The target is adenylate kinase from Hyphomicrobiales.

Target sequence: MTSRLILMGAPGAGKGTQAKMLAARFGLRHLSTGDMLRKLGATDTDLGREVSALINAGGFVDDALGTKIVRETLVSDGESGFLLDGYPRNVAQAHLCIDLLDEMGLPADYVIQIDVDERAILARIEARAEHARSLGMEPRADDNADVVGRRLQIWRETTLPALAVFEPRGIVRRVDGNAPAEVVQDRILRAIA

Starting minibinder: MKKLEIELKEVEEDAAVREINGYKVEVIFNYSKKPDTNPTIVDEGDGSKEFDSWREALEYLRQ

Co-folded model of the target and the binder:
């Protein structure tokens, strides 16, 4: 029975789409880092004020704060299963994540890594931006290849190594994400069956 | 020096997107670095400028 998932994948891997589909299928709370930050920052608590101040100051979520946010979210919502999306983000956070979930008696069933062709993502973005410019148009806001390239680089150097922290527990499942969303979901379902 | 009108547009797990005086500014979280070392990219429409930190990007935009 699958009730506790961690979903990992590079920017542009379709992770958010898969997270929503899996959470709906298994009746899990979808705990996205962006949503958690926004919701918590709106609360009248010491933690909420800390998060709000961070966001207003240009945003840096350190390991302790990230773990504290996840803990507070899990405690407040009771016994439902969950899907973590966007946490852990580095090796230190992965260790903290394992410690937190073990302490709570809620160890993850699987860590799912969605693999994608990063060069193809960048090439598509560059081609789309160049096509818009050739027509005298502004590129789309999300077609900045410098931004996406930088996000992919940092993810590869910082977040991807966190996957290795979970390997000794035998719960890592890697899935080829270079396919339509429904096919990728089918691959995930087979990997965690 | 210019007054900066800053609007937070989006917060994701690996970045925050702001609009500052009409420019799109994206702070990319580097999760392994000291505070104020997040790469910050200012999209000026005809190109992008990257800064080593949010503070440096703001200093540029204030000029």
């Amino acid at each position: 029975m699958t009730s506790r998932l961690i979903l990992m994948g590079a920017p542009g891997a379709g992770k958010g789409t898969q997270a929503k589909m899996l959470a709906a299928r298994f009746g899990l709370r979808h705990l996205s880092t962006g949503d958690m930050l926004r919701k918590l920052g709106a609360t009248d608590t010491d933690l909420g004020r800390e998060v709000s101040a961070l966001i207003n100051a240009g945003g840096f979520v350190d390991d302790a704060l990230g773990t504290k946010i996840v803990r507070e979210t899990l405690v407040s919502d009771g016994e439902s299963g969950f899907l973590l999306d966007g946490y852990p983000r580095n090796v230190a956070q992965a260790h903290l994540c394992i410690d937190l979930l073990d302490e709570m008696g809620l160890p993850a069933d699987y860590v799912i890594q969605i693999d994608v062709d990063e060069r193809a993502i960048l090439a598509r973005i560059e081609a789309r931006a160049e096509h818009a410019r050739s027509l005298g148009m502004e590129p789309r806001a999300d077609d900045n290849a410098d931004v996406v390239g930088r996000r992919l680089q940092i993810w590869r150097e910082t977040t991807l190594p966190a996957l290795a922290v979970f390997e000794p527990r035998g719960i890592v499942r890697r899935v080829d994400g270079n396919a339509p969303a429904e096919v990728v979901q089918d691959r995930i379902l087979r990997a965690i069956a | 020096m210019k007054k900066l009108e800053i609007e937070l547009k989006e917060v994701e797990e690996d970045a925050a997107v702001r609009e500052i005086n009409g420019y799109k500014v994206e702070v990319i979280f580097n999760y392994s670095k000291k505070p104020d070392t997040n790469p910050t990219i200012v999209d000026e429409g005809d190109g992008s400028k990257e800064f080593d930190s949010w503070r440096e990007a703001l200093e540029y935009l204030r000029q």

All structures and binding effects described here are computed, not measured.

The first candidate changes the binder's Pro39 to Tyr. This loop proline rests against the target's Arg150 and Ile154. Does predicted binding go down?

Result: Yes, it goes down, and the starting sequence remains the working design. No reliable bound structure emerges. Tyrosine may be too bulky here, or the loop may need proline's rigidity.

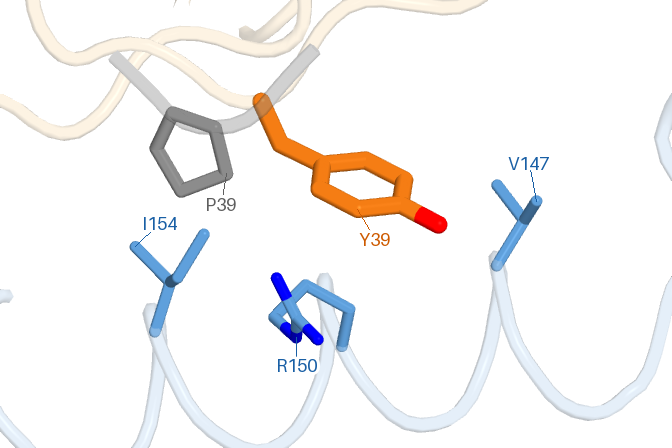
Pro39 to Tyr beside Val147, Arg150 and Ile154, with the old side chain gray, the new one orange and target residues blue. Throughout, dashed lines are the polar contacts of just the one model drawn; the discussion ignores those that don't recur across predictions.

Glu26, on the binder's third strand, touches the target's Val147. With Glu26 to Ser, would the modelled binder hold on more firmly?

Result: Yes, more firmly, and this becomes the working design. Serine keeps the Val147 contact, while the binder's Ile41 now touches the target's Asp146 and its Ser48 hydrogen-bonds to it. A smaller, uncharged side chain probably lets the sheet settle against this helix.

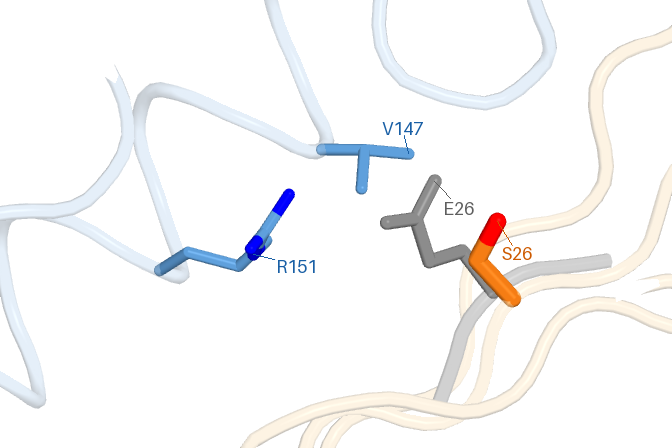
Glu26 to Ser near the target's Val147 and Arg151.

Next come Ala15 to Asp, Arg18 to Glu and Tyr31 to Phe. Ala15 grazes the target's Arg151, and Arg18 touches its Ile55 and hydrogen-bonds to that backbone. Tyr31 lies against the target's Arg89, with a backbone hydrogen bond to Asn90. What do these swaps do to predicted binding?

Result: They weaken it greatly, leaving no trustworthy pose. Glutamate cannot donate Arg18's hydrogen bond, which may matter, but the swaps cannot be judged separately.

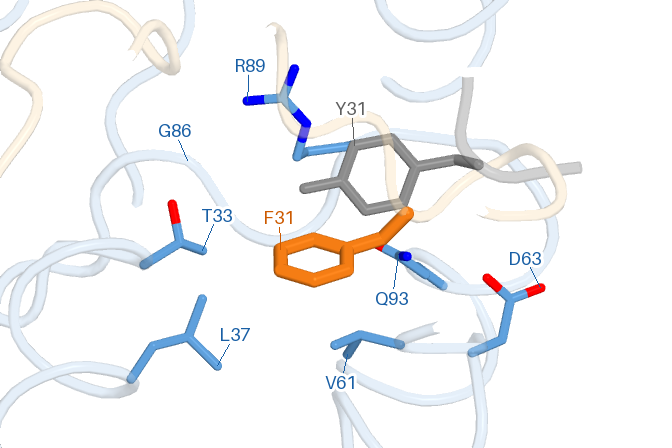
Tyr31 to Phe near the target's Asp63, Arg89 and Gln93.

Claim: Ser26 to Leu, at the contact with the target's Val147, makes a better predicted binder than the working design. Agree or disagree?

Result: Disagree; it is predicted to bind far worse, and its placement is uncertain. Leucine seems a natural partner for valine, but there may be room only for something small.

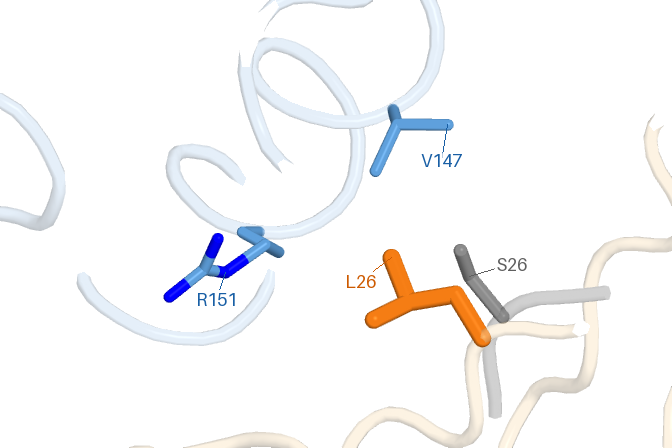
Ser26 to Leu beside the target's Val147 and Arg151.

Glu50, on the binder's fifth strand, forms a salt bridge with the target's Arg150. Is the Glu50 to Phe candidate predicted to bind more strongly?

Result: No, it appears to bind much more weakly, with no dependable docking. Phenylalanine cannot balance arginine's charge, so the lost bridge is the likely cause.

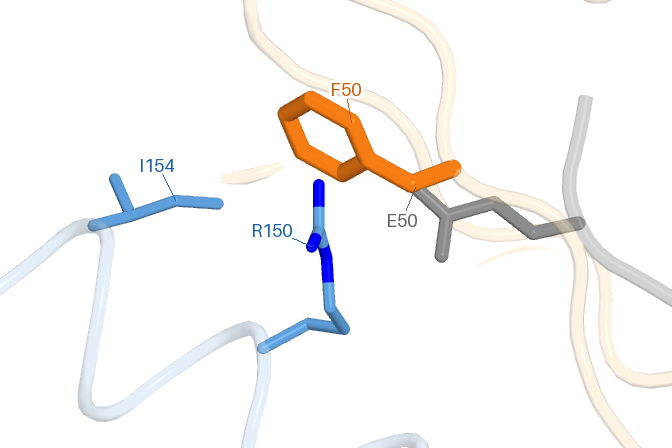
Glu50 to Phe near the target's Arg150 and Ile154.

The binder's loop residue Glu13 forms a salt bridge with the target's Lys15 and touches Thr33, Gly86 and Arg89, but sits near the like charge of Asp85. After Glu13 to His, does predicted binding drop?

Result: No, it stays about level, and Glu13 is kept. Histidine touches Gly86 and hydrogen-bonds to Arg89, while the binder's Phe29 and Tyr31 reach the target's Phe60. These gains, and relief from Asp85, may offset the lost bridge.

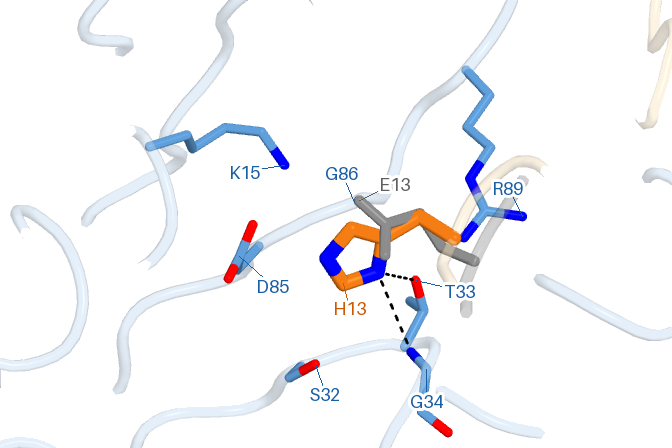
Glu13 to His among the target's Lys15, Asp85, Gly86 and Arg89.

Next door, the binder's Asp14 makes a salt bridge with the target's Arg151. Would Asp14 to Gln give a firmer computed grip?

Result: No, a far weaker one, and the binder cannot be placed with confidence. Glutamine is polar but longer and neutral, suggesting that this spot needs the charge, the short reach or both.

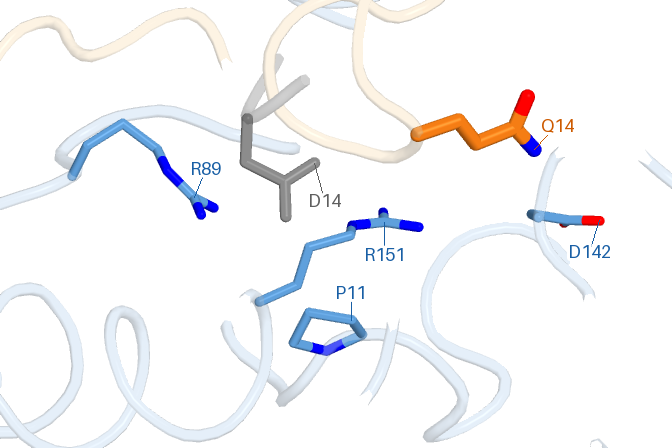
Asp14 to Gln, laid onto the earlier pose, near the target's Arg89 and Arg151.

Another candidate combines Pro39 to Ala, Glu50 to Ile and Trp54 to Arg. On the target, Pro39 meets Arg150 and Ile154, Glu50 pairs with Arg150, and Trp54, from the binder's helix, covers Ala57 and Gly58. How does predicted binding respond?

Result: It weakens sharply, and no convincing complex forms in the model. Positions 39 and 50 have each suffered from a single swap already, though blame here cannot be apportioned.

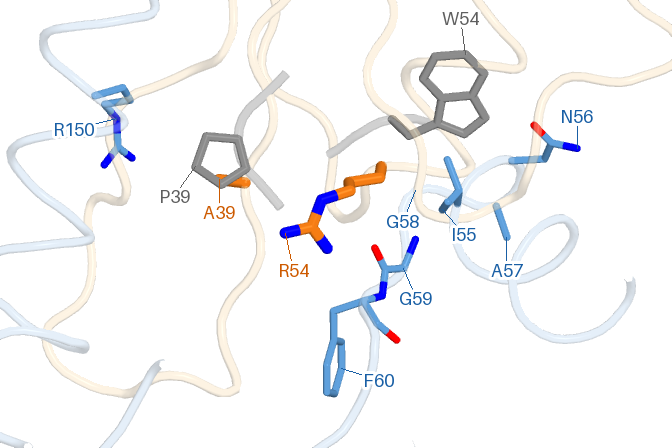
Trp54 to Arg and Pro39 to Ala, laid onto the earlier pose, near the target's Ala57, Gly58 and Arg150.

Claim: Glu13 to Leu, replacing the partner of the target's Lys15, improves predicted binding. Agree or disagree?

Result: Disagree; it is predicted to bind worse. Leucine touches the target's Thr33, Leu37, Val61, Tyr87 and Arg89, and the binder's Asp14 gains a salt bridge with Arg89. However, the Lys15 bridge and Tyr31's backbone hydrogen bond to the target's Asn90 disappear. Greasy contact apparently fails to repay those polar losses.

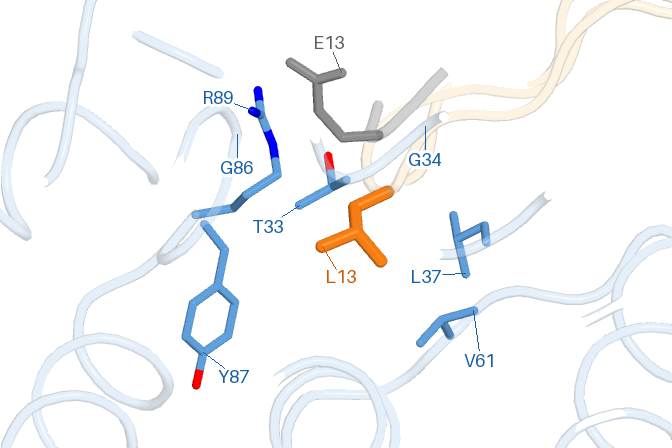
Glu13 to Leu among the target's Thr33, Leu37, Val61, Tyr87 and Arg89.

Now take Val11 to Ile, Glu12 to Ile and Asn30 to Asp. Val11 touches the target's Leu37 and Ile55, with a backbone hydrogen bond to Arg38. Glu12 forms a salt bridge with the target's Arg151, and Asn30 touches its Ile154. Is this candidate predicted to bind more strongly?

Result: Yes, it appears stronger, and all three swaps enter the working design. Ile11 and Asp30 keep their predecessors' contacts, while Ile12 only brushes Arg151. The binder's Asp14 now also leans on that arginine, and Phe29 and Tyr31 meet the target's Phe60, though contacts from Glu13 to Thr33 and Ile28 to Ile154 lapse. No swap can claim the credit alone, but Glu12's bridge looks dispensable.

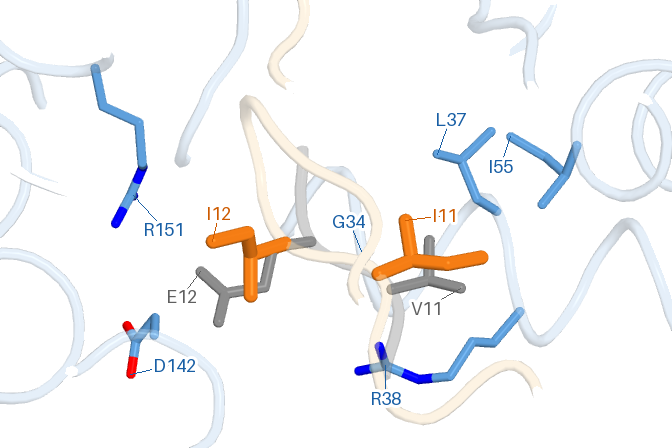
Val11 to Ile and Glu12 to Ile near the target's Leu37, Arg38, Ile55 and Arg151.

The binder's Tyr31 now lies against the target's Phe60, Arg89 and Asn90, with its backbone hydrogen-bonded to the last. After Tyr31 to Asp, does predicted binding fall?

Result: No, it rises instead, and Asp31 joins the working design. Aspartate forms a salt bridge with Arg89 and a hydrogen bond with Asn90. That pairing seems to outweigh both the lost Phe60 contact and the nearby negative charge of the target's Asp63.

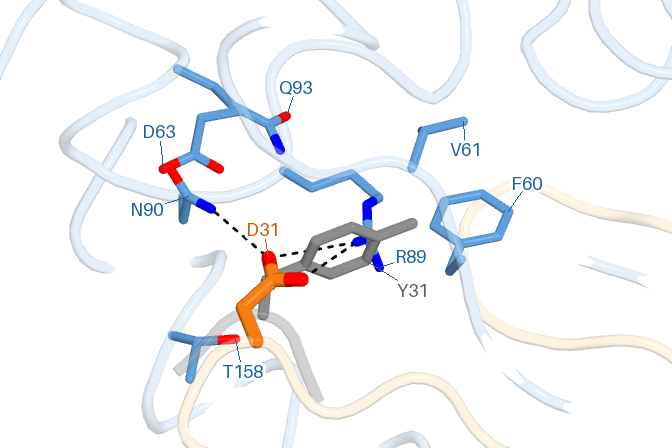
Tyr31 to Asp near the target's Phe60, Asp63, Arg89 and Asn90.

Ile28, on the binder's third strand, nestles against the target's Val147, Arg150 and Arg151. Would Ile28 to Glu tighten the modelled hold?

Result: No, it loosens it greatly, with no credible pose. Despite the arginines, this site probably wants a nonpolar group against the valine and their hydrocarbon stems.

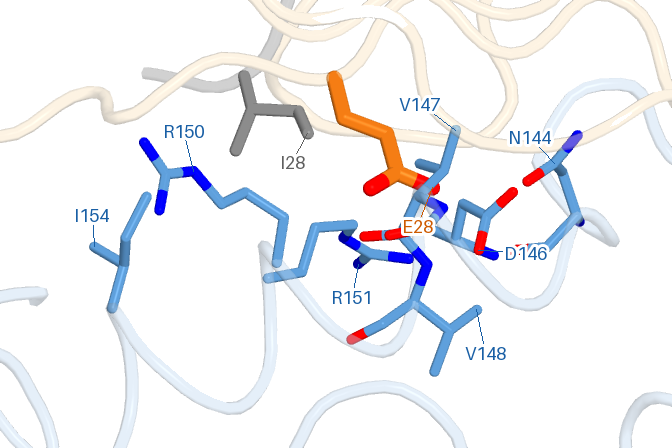
Ile28 to Glu, laid onto the earlier pose, near the target's Val147, Arg150 and Arg151.

The binder's Asp30 sits in a loop touching the target's Ile154. What does Asp30 to Glu do to predicted binding?

Result: It weakens it severely, and the bound arrangement becomes uncertain. The charge is unchanged, so the extra length may disturb the fit or the loop's shape.

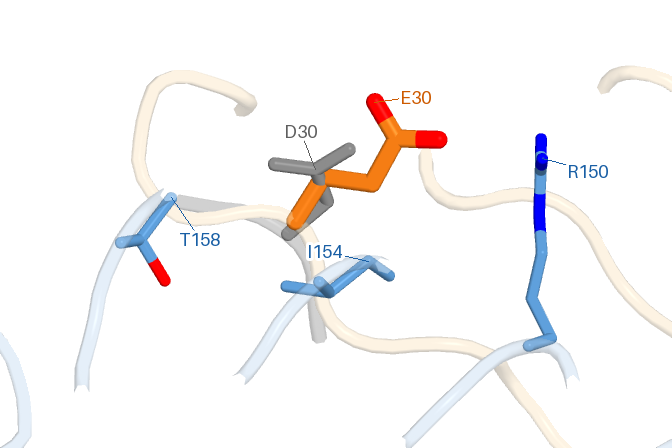
Asp30 to Glu, laid onto the earlier pose, beside the target's Arg150, Ile154 and Thr158.

Consider Glu13 to Asp, Ser26 to Ile and Ile28 to Leu together. On the target, Glu13 pairs with Lys15, Ser26 touches Val147, and Ile28 meets Val147, Arg150 and Arg151. Claim: this is a better predicted binder. Agree or disagree?

Result: Disagree; it is predicted to bind far worse. Asp13 keeps the salt bridge but sits near the target's Asp85. Ile26 still touches Val147, while Leu28 trades that contact for Ile154. The binder's Ile11 also loses the target's Leu37. Bulk at position 26 is again a suspect, though it is not isolated here.

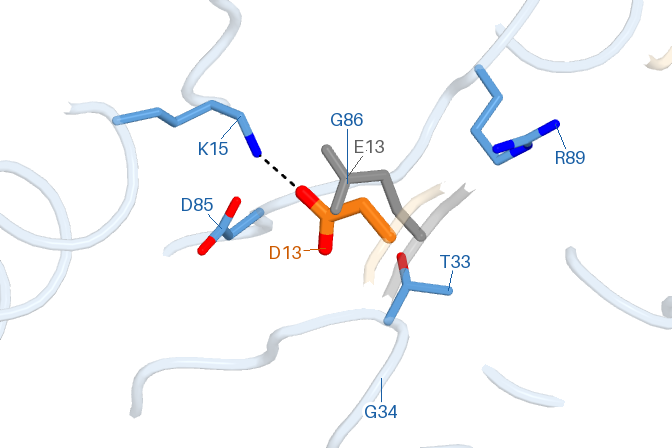
Glu13 to Asp near the target's Lys15, Asp85, Gly86 and Arg89.

The next swaps are Glu13 to Pro, Asp30 to Asn and Ser48 to Glu. Glu13 bridges to the target's Lys15 and makes a backbone hydrogen bond to Arg89. Asp30 touches the target's Ile154, and Ser48 hydrogen-bonds to its Asn144 and Asp146. Is binding predicted to be stronger?

Result: No, it appears much weaker, with no reliable placement. Proline removes a charge and constrains the backbone, and Glu48 would bring acid close to acid. Either could contribute, as could the return to Asn30.

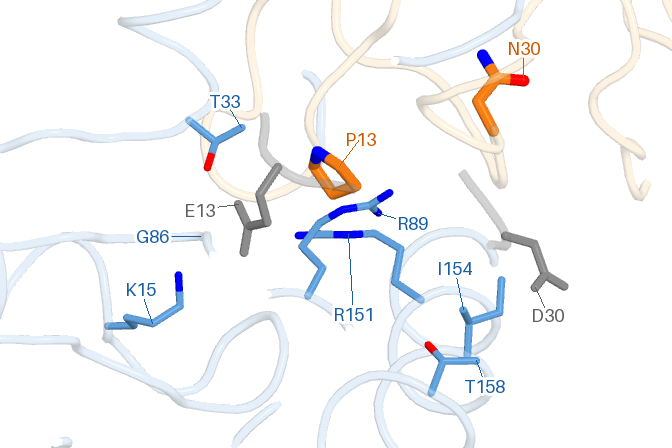
Glu13 to Pro and Asp30 to Asn, laid onto the earlier pose, near the target's Lys15, Arg89 and Ile154.

Glu13 touches the target's Thr33 and Gly86 besides bonding to Lys15 and Arg89. After Glu13 to Tyr, does predicted binding decline?

Result: Yes, it declines. Tyrosine touches Thr33, Gly86 and Arg89 and keeps the backbone hydrogen bond, but loses the salt bridge. Unlike histidine, it seems to offer too little in exchange.

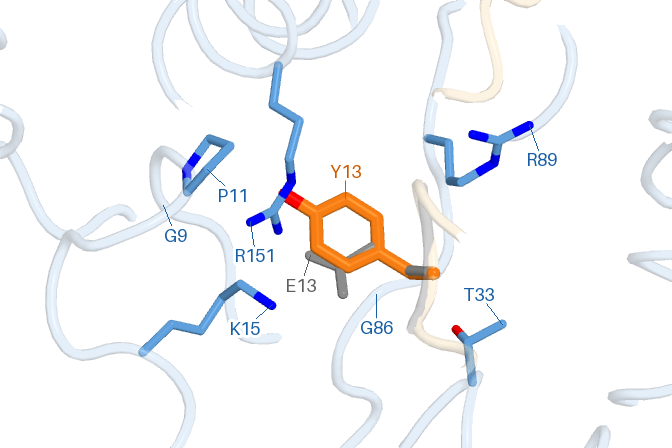
Glu13 to Tyr among the target's Lys15, Thr33, Gly86 and Arg89.

Would Asp30 to Ser, at the contact with the target's Ile154, make the modelled binder hold more firmly?

Result: No, far less firmly, and the pose is doubtful. With glutamate also faring badly, both aspartate's size and charge may matter, although touching Ile154 does not explain why.

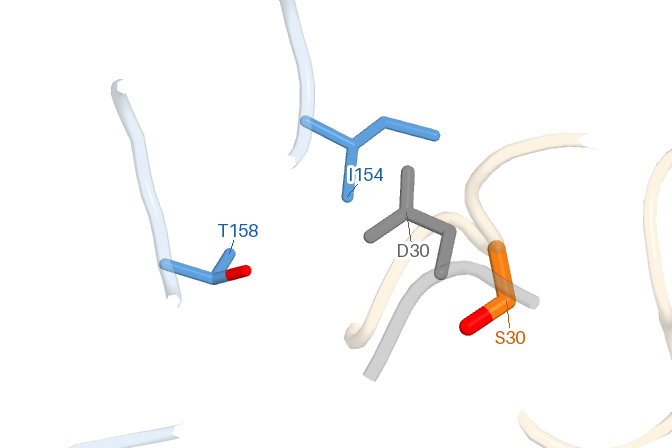
Asp30 to Ser, laid onto the earlier pose, near the target's Ile154 and Thr158.

The best design overall carries Val11 to Ile, Glu12 to Ile, Glu26 to Ser, Asn30 to Asp and Tyr31 to Asp. It is predicted to bind far better than the starting minibinder, with a confidently modelled interface.

Final sequence: MKKLEIELKEIIEDAAVREINGYKVSVIFDDSKKPDTNPTIVDEGDGSKEFDSWREALEYLRQ

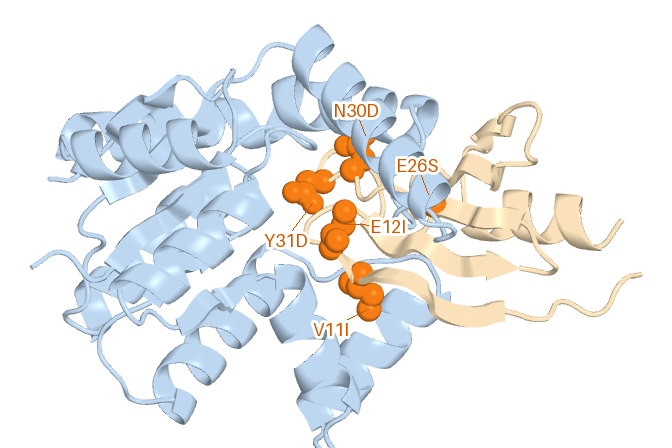
The final complex, with the target pale blue, the binder pale orange and side chains that differ from the start as orange spheres.

The predictions favor acidic binder residues facing the target's positive charges: Glu13 at Lys15, Asp14 at Arg151, Asp31 at Arg89 and Glu50 at Arg150. Of these, position 13 shows some latitude, with histidine about equal to glutamate. Along the target's helix from Val147 to Ile154, they favor a close fit: small Ser26, nonpolar Ile28, Pro39 and a short acid at position 30. The best model also keeps the binder's Ile11 and Arg18 against the target's Ile55, and Ser48 hydrogen-bonded to Asn144 and Asp146, though none of these is tested alone.

The predictions argue against bulk at binder positions 26 and 39, leucine or tyrosine at 13, removing the acids at 14 and 50, and glutamate or serine at 30. A nearby arginine does not justify an acid everywhere: at position 28, the predictions favor isoleucine.